The surface this antibody Fv covered on its target, a DUF2007 domain-containing protein from Alphaproteobacteria, centred on a helix near the N-terminus with exposed aliphatic and aromatic side chains. From there it ran across the end of a later helix and onto the C-terminal tail. No binding was measured: every structure and outcome here is a computed prediction.

Target sequence: MEELLRTNDPVWISYIVASLADENIDAVVLDQHTSVLEGSIGAIQQRVMVLSEDIIRAKRILKDIEAEETQTPT

Starting antibody: VH: QVQLQESGPGLVKPSETLSVTCTVSGGSINNPHYGWGWIRQPPGKGLEWIGSIYALGITTYNPSLKSRVTISVDTSKNQFSLKLSSVTAADTAVYYCARELVMPIKSPDRKTSQVTDHWGQGTLVTVSS VL: DIQMTQSPSTLSASVGDSVTITCRASQSIGDYLAWYQQKPGKAPKLLIYKASTLLSGVPSRFSGSGSGTEFTLTISSLQPDDFATYYCQQTYDTYLTFGQGTKLEIK

Predicted starting complex, target first:
Amino acid sequence: MEELLRTNDPVWISYIVASLADENIDAVVLDQHTSVLEGSIGAIQQRVMVLSEDIIRAKRILKDIEAEETQTPT
Amino acid sequence: QVQLQESGPGLVKPSETLSVTCTVSGGSINNPHYGWGWIRQPPGKGLEWIGSIYALGITTYNPSLKSRVTISVDTSKNQFSLKLSSVTAADTAVYYCARELVMPIKSPDRKTSQVTDHWGQGTLVTVSS
Amino acid sequence: DIQMTQSPSTLSASVGDSVTITCRASQSIGDYLAWYQQKPGKAPKLLIYKASTLLSGVPSRFSGSGSGTEFTLTISSLQPDDFATYYCQQTYDTYLTFGQGTKLEIK
């Protein structure tokens, strides 16, 4: 399994996972591990993981979403 | 064109559960571009966002209401519903269902913005003995 | 959570006037702000999103501006149809919040 993206926005996770599923790409969501010894106080991030065979296609879908094809309010 | 219609009992007794259902027509509720929200307005007062539901059943709730709120989807009926438990007179309001357009924000933020572009007509729910 | 503060609470004006309504965020929200119009007994309707983008069909006498923490809605050459209550809403955070509203009344 390979990491596609990280975010602490659950709406972004729902959006990308559902969009990948529409393209027949299964995704798994994992919590990010945080080191206590480093004293990090960051927001907990989740990782969206896909199969290695799907990573290139998943990255293309992500790029298209981020680049331009935004629906407008009606 | 998408349309939203609220339905449910207009009167709820204190301490009971308020329940409102929104029927969506002219579009599928099962679409990752959209979220489905509830907003309320006490008579003569401002708007308060209650919560929203998104693809895969992901919910977000107003922190001040979170302990009492459940939002759910029935895809077979193209409906989503609000339940608010343990109501008091302070929960008397017009309840609106609404559609939110989910707008991914350009990297590196990895974030979304949600803009409410369609509203139901609203239904008054009164909490009274 | 992000608090949104509108001013003024009530504004009186005449047909033909120009008015400005202000909305302030408790922290930076970029340009992720929407404006809604609500008439008595009706649901709100979206006018402007992303601070300055007019929804299709909204008259050009409406304009929005601002970024960060300070935003304005300007209505030039007021028409009778413009007397309503206006709400801002931050659309940056997962927990959406509205301003308390500005009632625009006919003088």

Numbering runs sequentially along each chain, without an antibody scheme. Heavy-chain CDR-H1 and CDR-H2 lay along the target helix from P10 to A18, while the long CDR-H3 reached over V11, W12 and Y15. Both chains met the target's tail at P73 and T74. Each step mutated the template, meaning the best design so far.

Step 1 was heavy-chain L56P+S107V+V115I. L56 had rested on target V17, while S107 and V115 only grazed E66 and P73. The variant ranked far lower and gave no reliable pose. Proline may have distorted CDR-H2, but its effect could not be separated from the others.

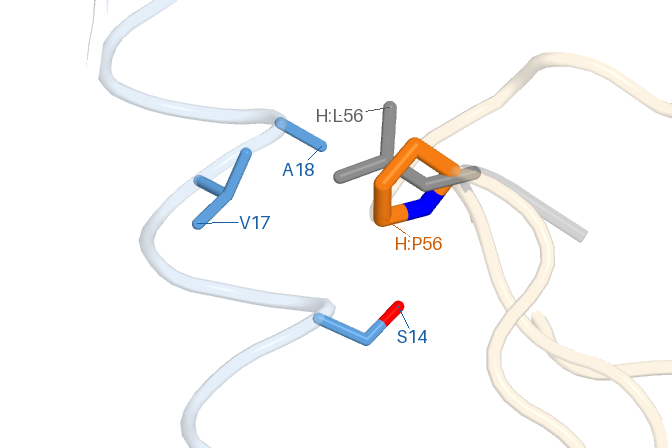
Heavy-chain L56P beside target S14, V17 and A18, with the old side chain gray, the new one orange and target residues blue. Dashes in these pictures mark polar contacts in a single prediction; the text counts only contacts that most of the models share.

Step 2 tried heavy-chain I58S+R110I. I58 had packed against target P10 and S14. R110 had lain on target W12, with a salt bridge to E66 and a backbone hydrogen bond to T7. The pair was predicted to weaken binding. I110 kept the T7 and W12 contacts but could not pair with E66, and the small S58 hardly reached the helix. Either loss could explain the drop.

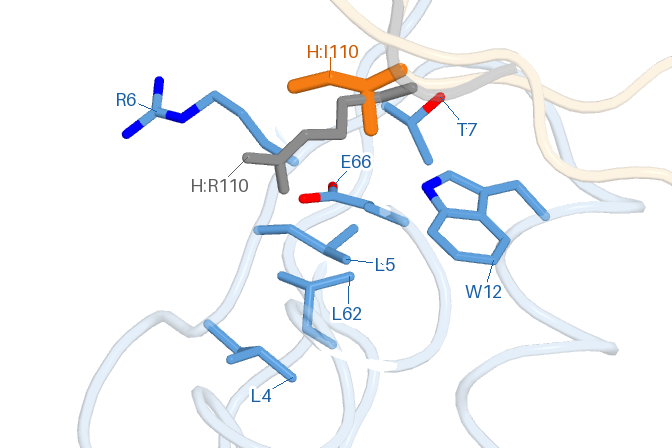
Heavy-chain R110I among target residues including T7, W12 and E66.

Step 3 made heavy-chain P104I+K111R. P104 had sat against target W12, Y15 and I65, and K111 had skimmed D9 and W12. This design ranked higher and became the template. I104 met the same hydrophobic cluster, perhaps filling it better, while R111 stayed peripheral. Heavy-chain L56 also gained target A18, and light-chain T94 gained P10, though heavy-chain V102 lost Y15. Neither mutation was tested alone.

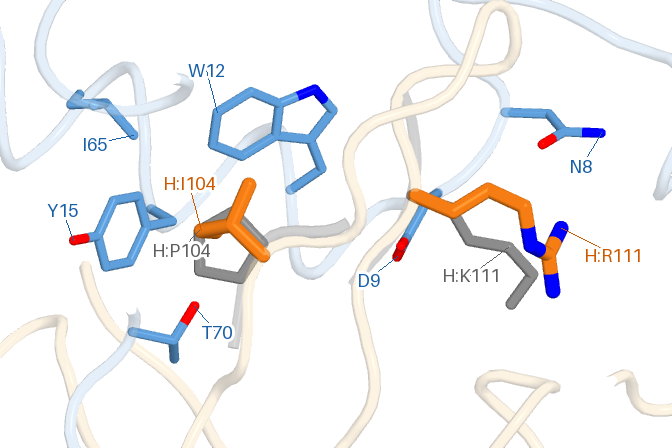
Heavy-chain P104I+K111R with target N8, D9, W12, Y15 and I65.

Step 4 combined heavy-chain R99L+T112S with light-chain Y49W. R99 had hydrogen-bonded to target T74, T112 had bonded to D9 while touching V11 and W12, and Y49 had leaned on P73. The result ranked far lower. S112 preserved its contacts and W49 added target T72, but L99 made no lasting contact, and heavy-chain R110 lost its backbone bond to T7. The missing hydrogen bonds were a plausible cause.

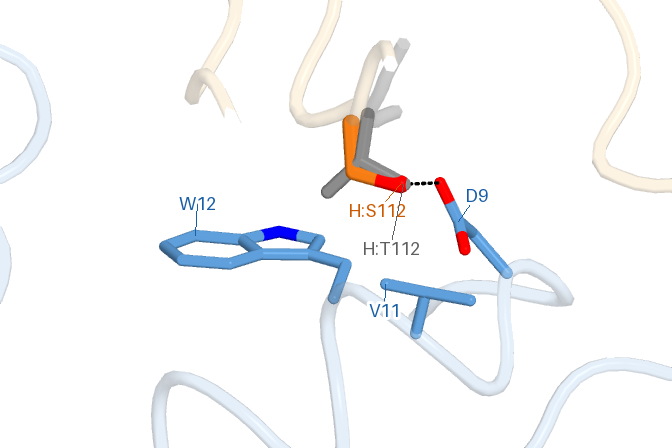
Heavy-chain T112S next to target D9, V11 and W12.

Step 5 introduced heavy-chain T112M+Q114L and light-chain Y49L. T112 had held target D9, Q114 had touched V11, and Y49 had met P73. Predicted binding weakened sharply, and no trustworthy pose emerged. Methionine lacks the hydroxyl that threonine can offer an aspartate, which may have contributed.

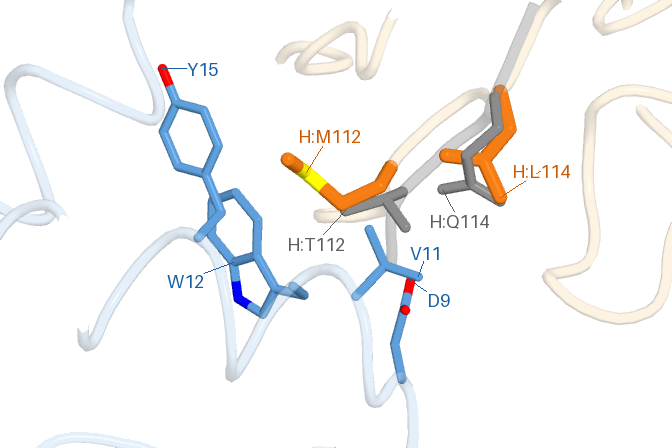
Heavy-chain T112M+Q114L with target D9, V11, W12 and Y15.

Step 6 paired heavy-chain T60V, at the fringe of target P10 and V11, with light-chain Y49F, over P73. The ranking hardly moved, so the template stayed. V60 remained marginal, and F49 touched target T72 as well as P73. Neither lost hydroxyl appeared important.

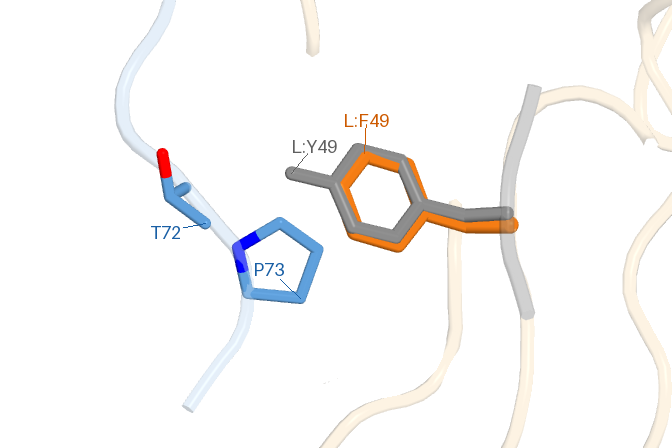
Light-chain Y49F beside target T72 and P73.

Step 7 joined heavy-chain Y54L+L56M to light-chain L55V. Y54 had covered target V11, L56 had covered V17 and A18, and L55 had supported P73 and T74. The design ranked far lower. Both heavy-chain replacements kept their partners, but the shorter V55 scarcely reached the tail, and heavy-chain R110 lost its bond to target T7. Looser contact at both sites may have been responsible.

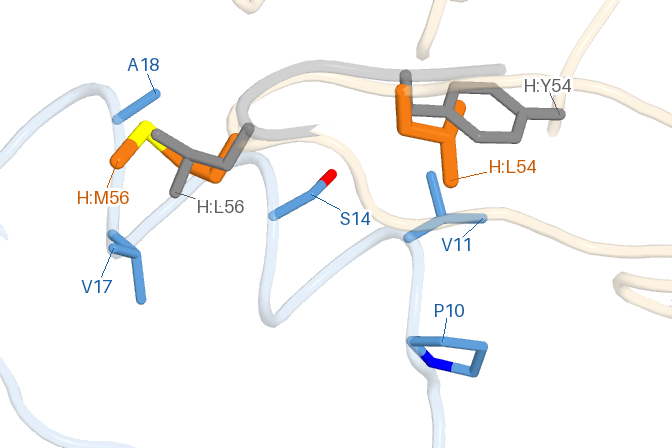
Heavy-chain Y54L+L56M along target P10, V11, S14, V17 and A18.

Step 8 was heavy-chain L56F+L101Y+R111I. L56 had contacted target V17 and A18, L101 had lain along Q71 to P73, and R111 had brushed N8, D9 and W12. The set was predicted to weaken binding greatly. Two new rings might have crowded the interface, but there was no dependable pose to confirm it.

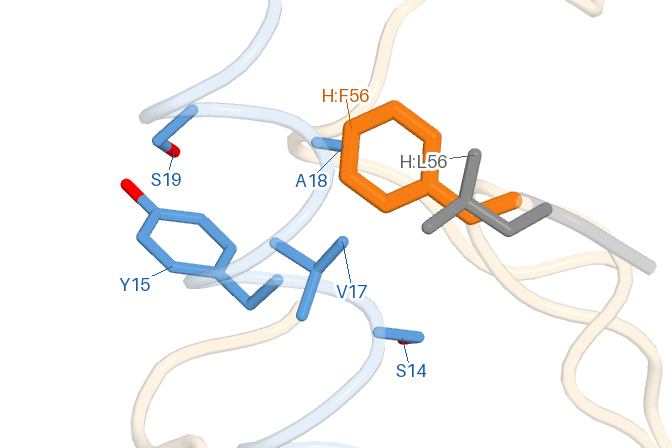
Heavy-chain L56F, laid onto the template's pose, near target S14, V17 and A18.

Step 9 tested heavy-chain V102W+K106N. V102 had sat on target V11, and K106 had hovered at the edge of E66 and A67. The variant ranked far lower and could not be placed with confidence. Tryptophan was probably too bulky for the valine's space, although losing the lysine's charge may also have mattered.

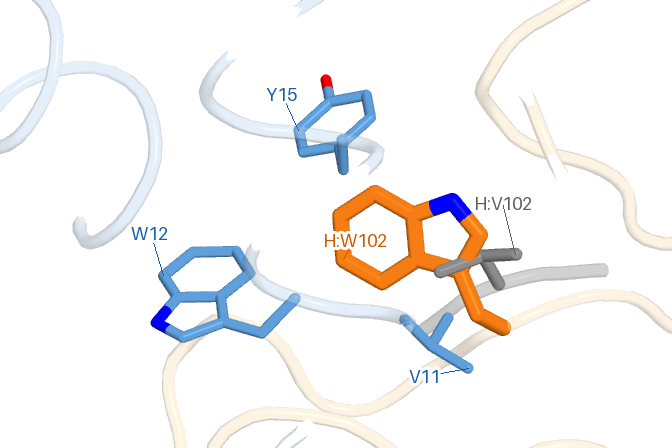
Heavy-chain V102W with target V11, W12 and Y15.

Step 10 made heavy-chain P32H+K106R+R110H. P32 had touched target Y15 and A18, K106 had made only glancing contact, and R110 had engaged T7, W12 and E66. The trio was predicted to strengthen binding and was carried forward as the template.

H32 kept its packing and added a hydrogen bond to target S19. R106 formed a salt bridge with E69 and bonded to the backbone of A67. H110 traded the E66 salt bridge for a hydrogen bond, retained T7 and W12, and reached L5. The added polar contacts likely helped, though the credit belonged to the group.

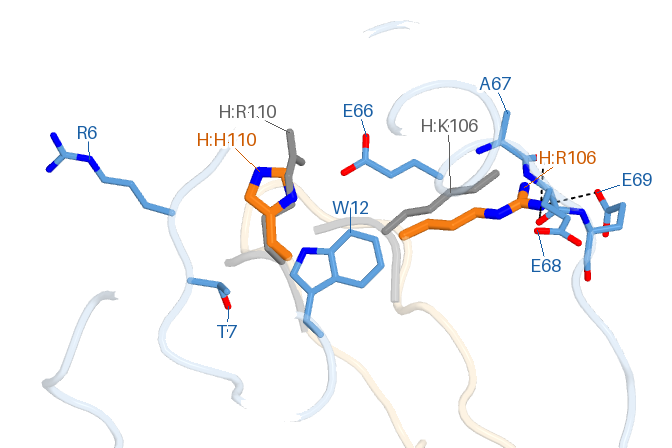
Heavy-chain K106R+R110H near target T7, W12, E66, A67 and E69.

Step 11 combined heavy-chain L101F+V102I with light-chain L55Q. L101 had lined target Q71 to P73, V102 now met both V11 and Y15, and L55 had touched P73 and T74. The design ranked level with the template and was not kept. F101 and I102 retained their partners, while Q55 largely withdrew. Target T74 lost hydrogen bonds to heavy-chain D117 and H118 but gained one to Y34, perhaps partly compensating.

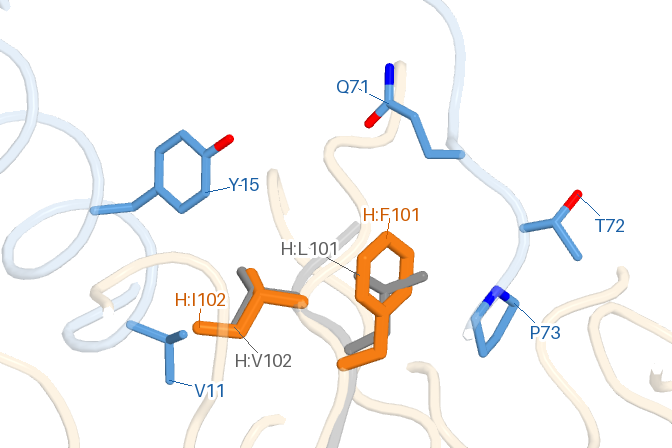
Heavy-chain L101F+V102I with target V11, Y15 and Q71 to P73.

Step 12 tried heavy-chain H32W+I104D. H32 had contacted target Y15, A18 and S19, and I104 had occupied the cluster of W12, Y15 and I65. Predicted binding fell steeply. W32 gained a hydrogen bond to target D22 and D104 gained one to Y15, but D104 left W12, and the bonds to S19 and T7 disappeared. Placing a charge among hydrophobic side chains probably cost more than the new bonds returned.

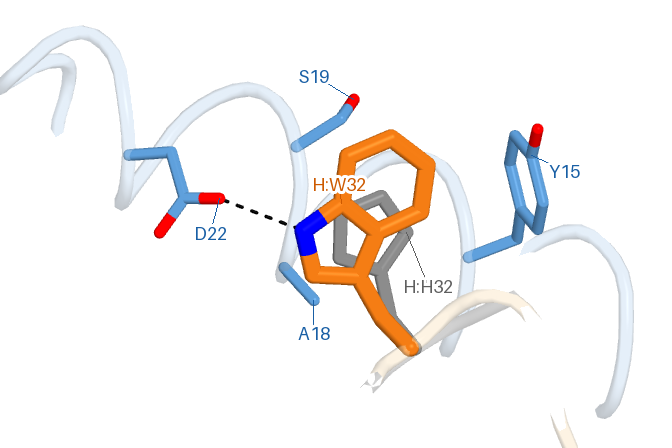
Heavy-chain H32W beside target Y15, A18, S19 and D22.

Step 13 brought together heavy-chain T60S and light-chain L55F+T94D. T60 had grazed target P10 and V11, L55 had met P73 and T74, and T94 had rested on P10. The variant ranked lower. F55 held the tail, but S60 lost steady contact and D94 only skimmed the helix. Heavy-chain H110 and H118 also lost their bonds to target T7 and T74. Aspartate may have been a poor neighbour for nonpolar P10 and V11.

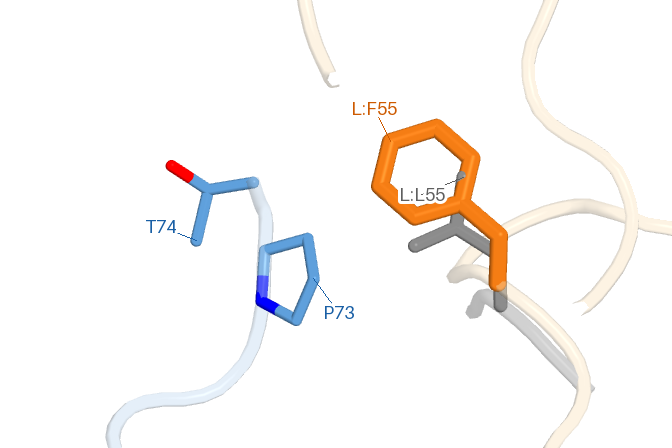
Light-chain L55F next to target P73 and T74.

Step 14 was heavy-chain L101Q+D109Y. L101 had run along target Q71 to P73, and D109 had just reached T7. Predicted binding was essentially unchanged, and the template stood. Q101 touched the same tail residues and Y109 found no stable partner, suggesting that position 101 did not need a hydrophobic side chain.

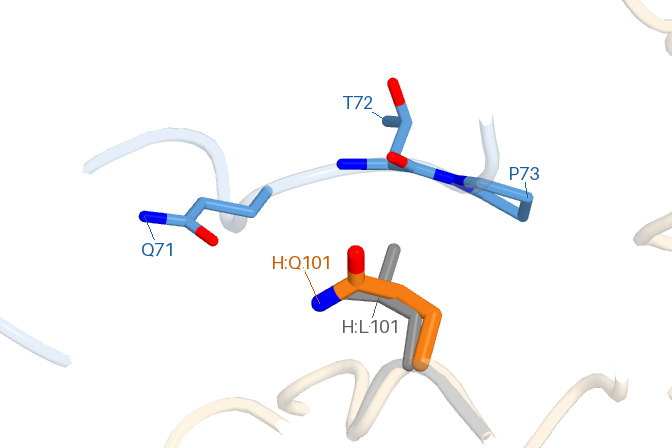
Heavy-chain L101Q along target Q71, T72 and P73.

Step 15 applied heavy-chain L101F+V102I with the light chain untouched. The old residues had contacted the target's tail and its V11 and Y15, respectively. The pair ranked about the same and was not adopted. F101 extended to target T70 and I102 kept its partners, while heavy-chain D117 and H118 again lost their bonds to T74. Comparison with step 11 suggested that light-chain L55Q had mattered little there.

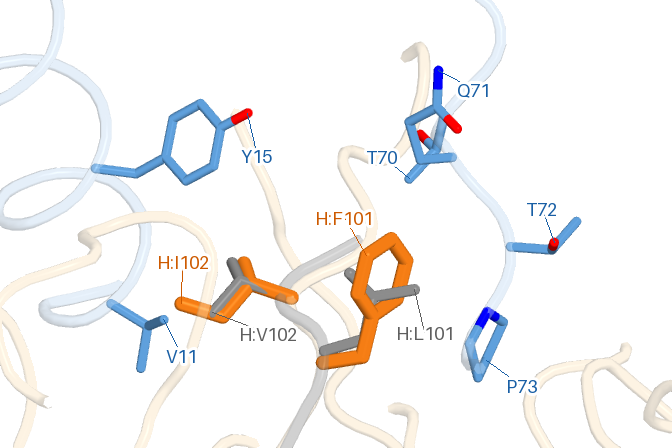
Heavy-chain L101F+V102I with target V11, Y15 and T70 to P73.

The best design overall came from step 10 and carried heavy-chain P32H+P104I+K106R+R110H+K111R. It ranked far higher than the start, with moderate confidence in its predicted interface.

Final antibody: VH: QVQLQESGPGLVKPSETLSVTCTVSGGSINNHHYGWGWIRQPPGKGLEWIGSIYALGITTYNPSLKSRVTISVDTSKNQFSLKLSSVTAADTAVYYCARELVMIIRSPDHRTSQVTDHWGQGTLVTVSS VL: DIQMTQSPSTLSASVGDSVTITCRASQSIGDYLAWYQQKPGKAPKLLIYKASTLLSGVPSRFSGSGSGTEFTLTISSLQPDDFATYYCQQTYDTYLTFGQGTKLEIK

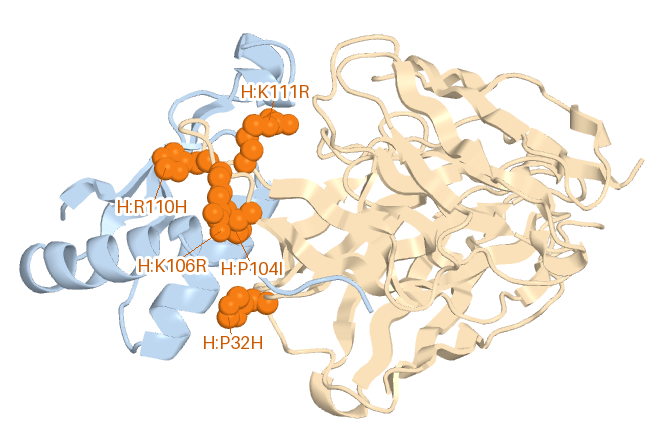
The whole final complex, with the target pale blue, the antibody pale orange and side chains that differ from the start as orange spheres.

For this target, the predictions favored medium-sized hydrophobic side chains at the centre: isoleucine at heavy-chain 104 against target W12, Y15 and I65, and valine or isoleucine at heavy-chain 102 against V11 and Y15. Around them they favored polar partners, with heavy-chain T112 at target D9 and, as a group, heavy-chain H32 at S19, R106 at E69 and H110 at E66. Every posed variant that lost the backbone bond from heavy-chain 110 to target T7 ranked lower.

The tail was more forgiving. Heavy-chain 101 accepted leucine, phenylalanine or glutamine, and light-chain 49 accepted tyrosine or phenylalanine, although all the higher-ranking designs kept heavy-chain R99 on target T74. The changes to avoid, each inferred from combined mutations, were a charge at heavy-chain 104 or light-chain 94, great bulk at heavy-chain 102, loss of the hydroxyl at heavy-chain 112, and replacement of heavy-chain Y54, L56 or I58 along the target helix.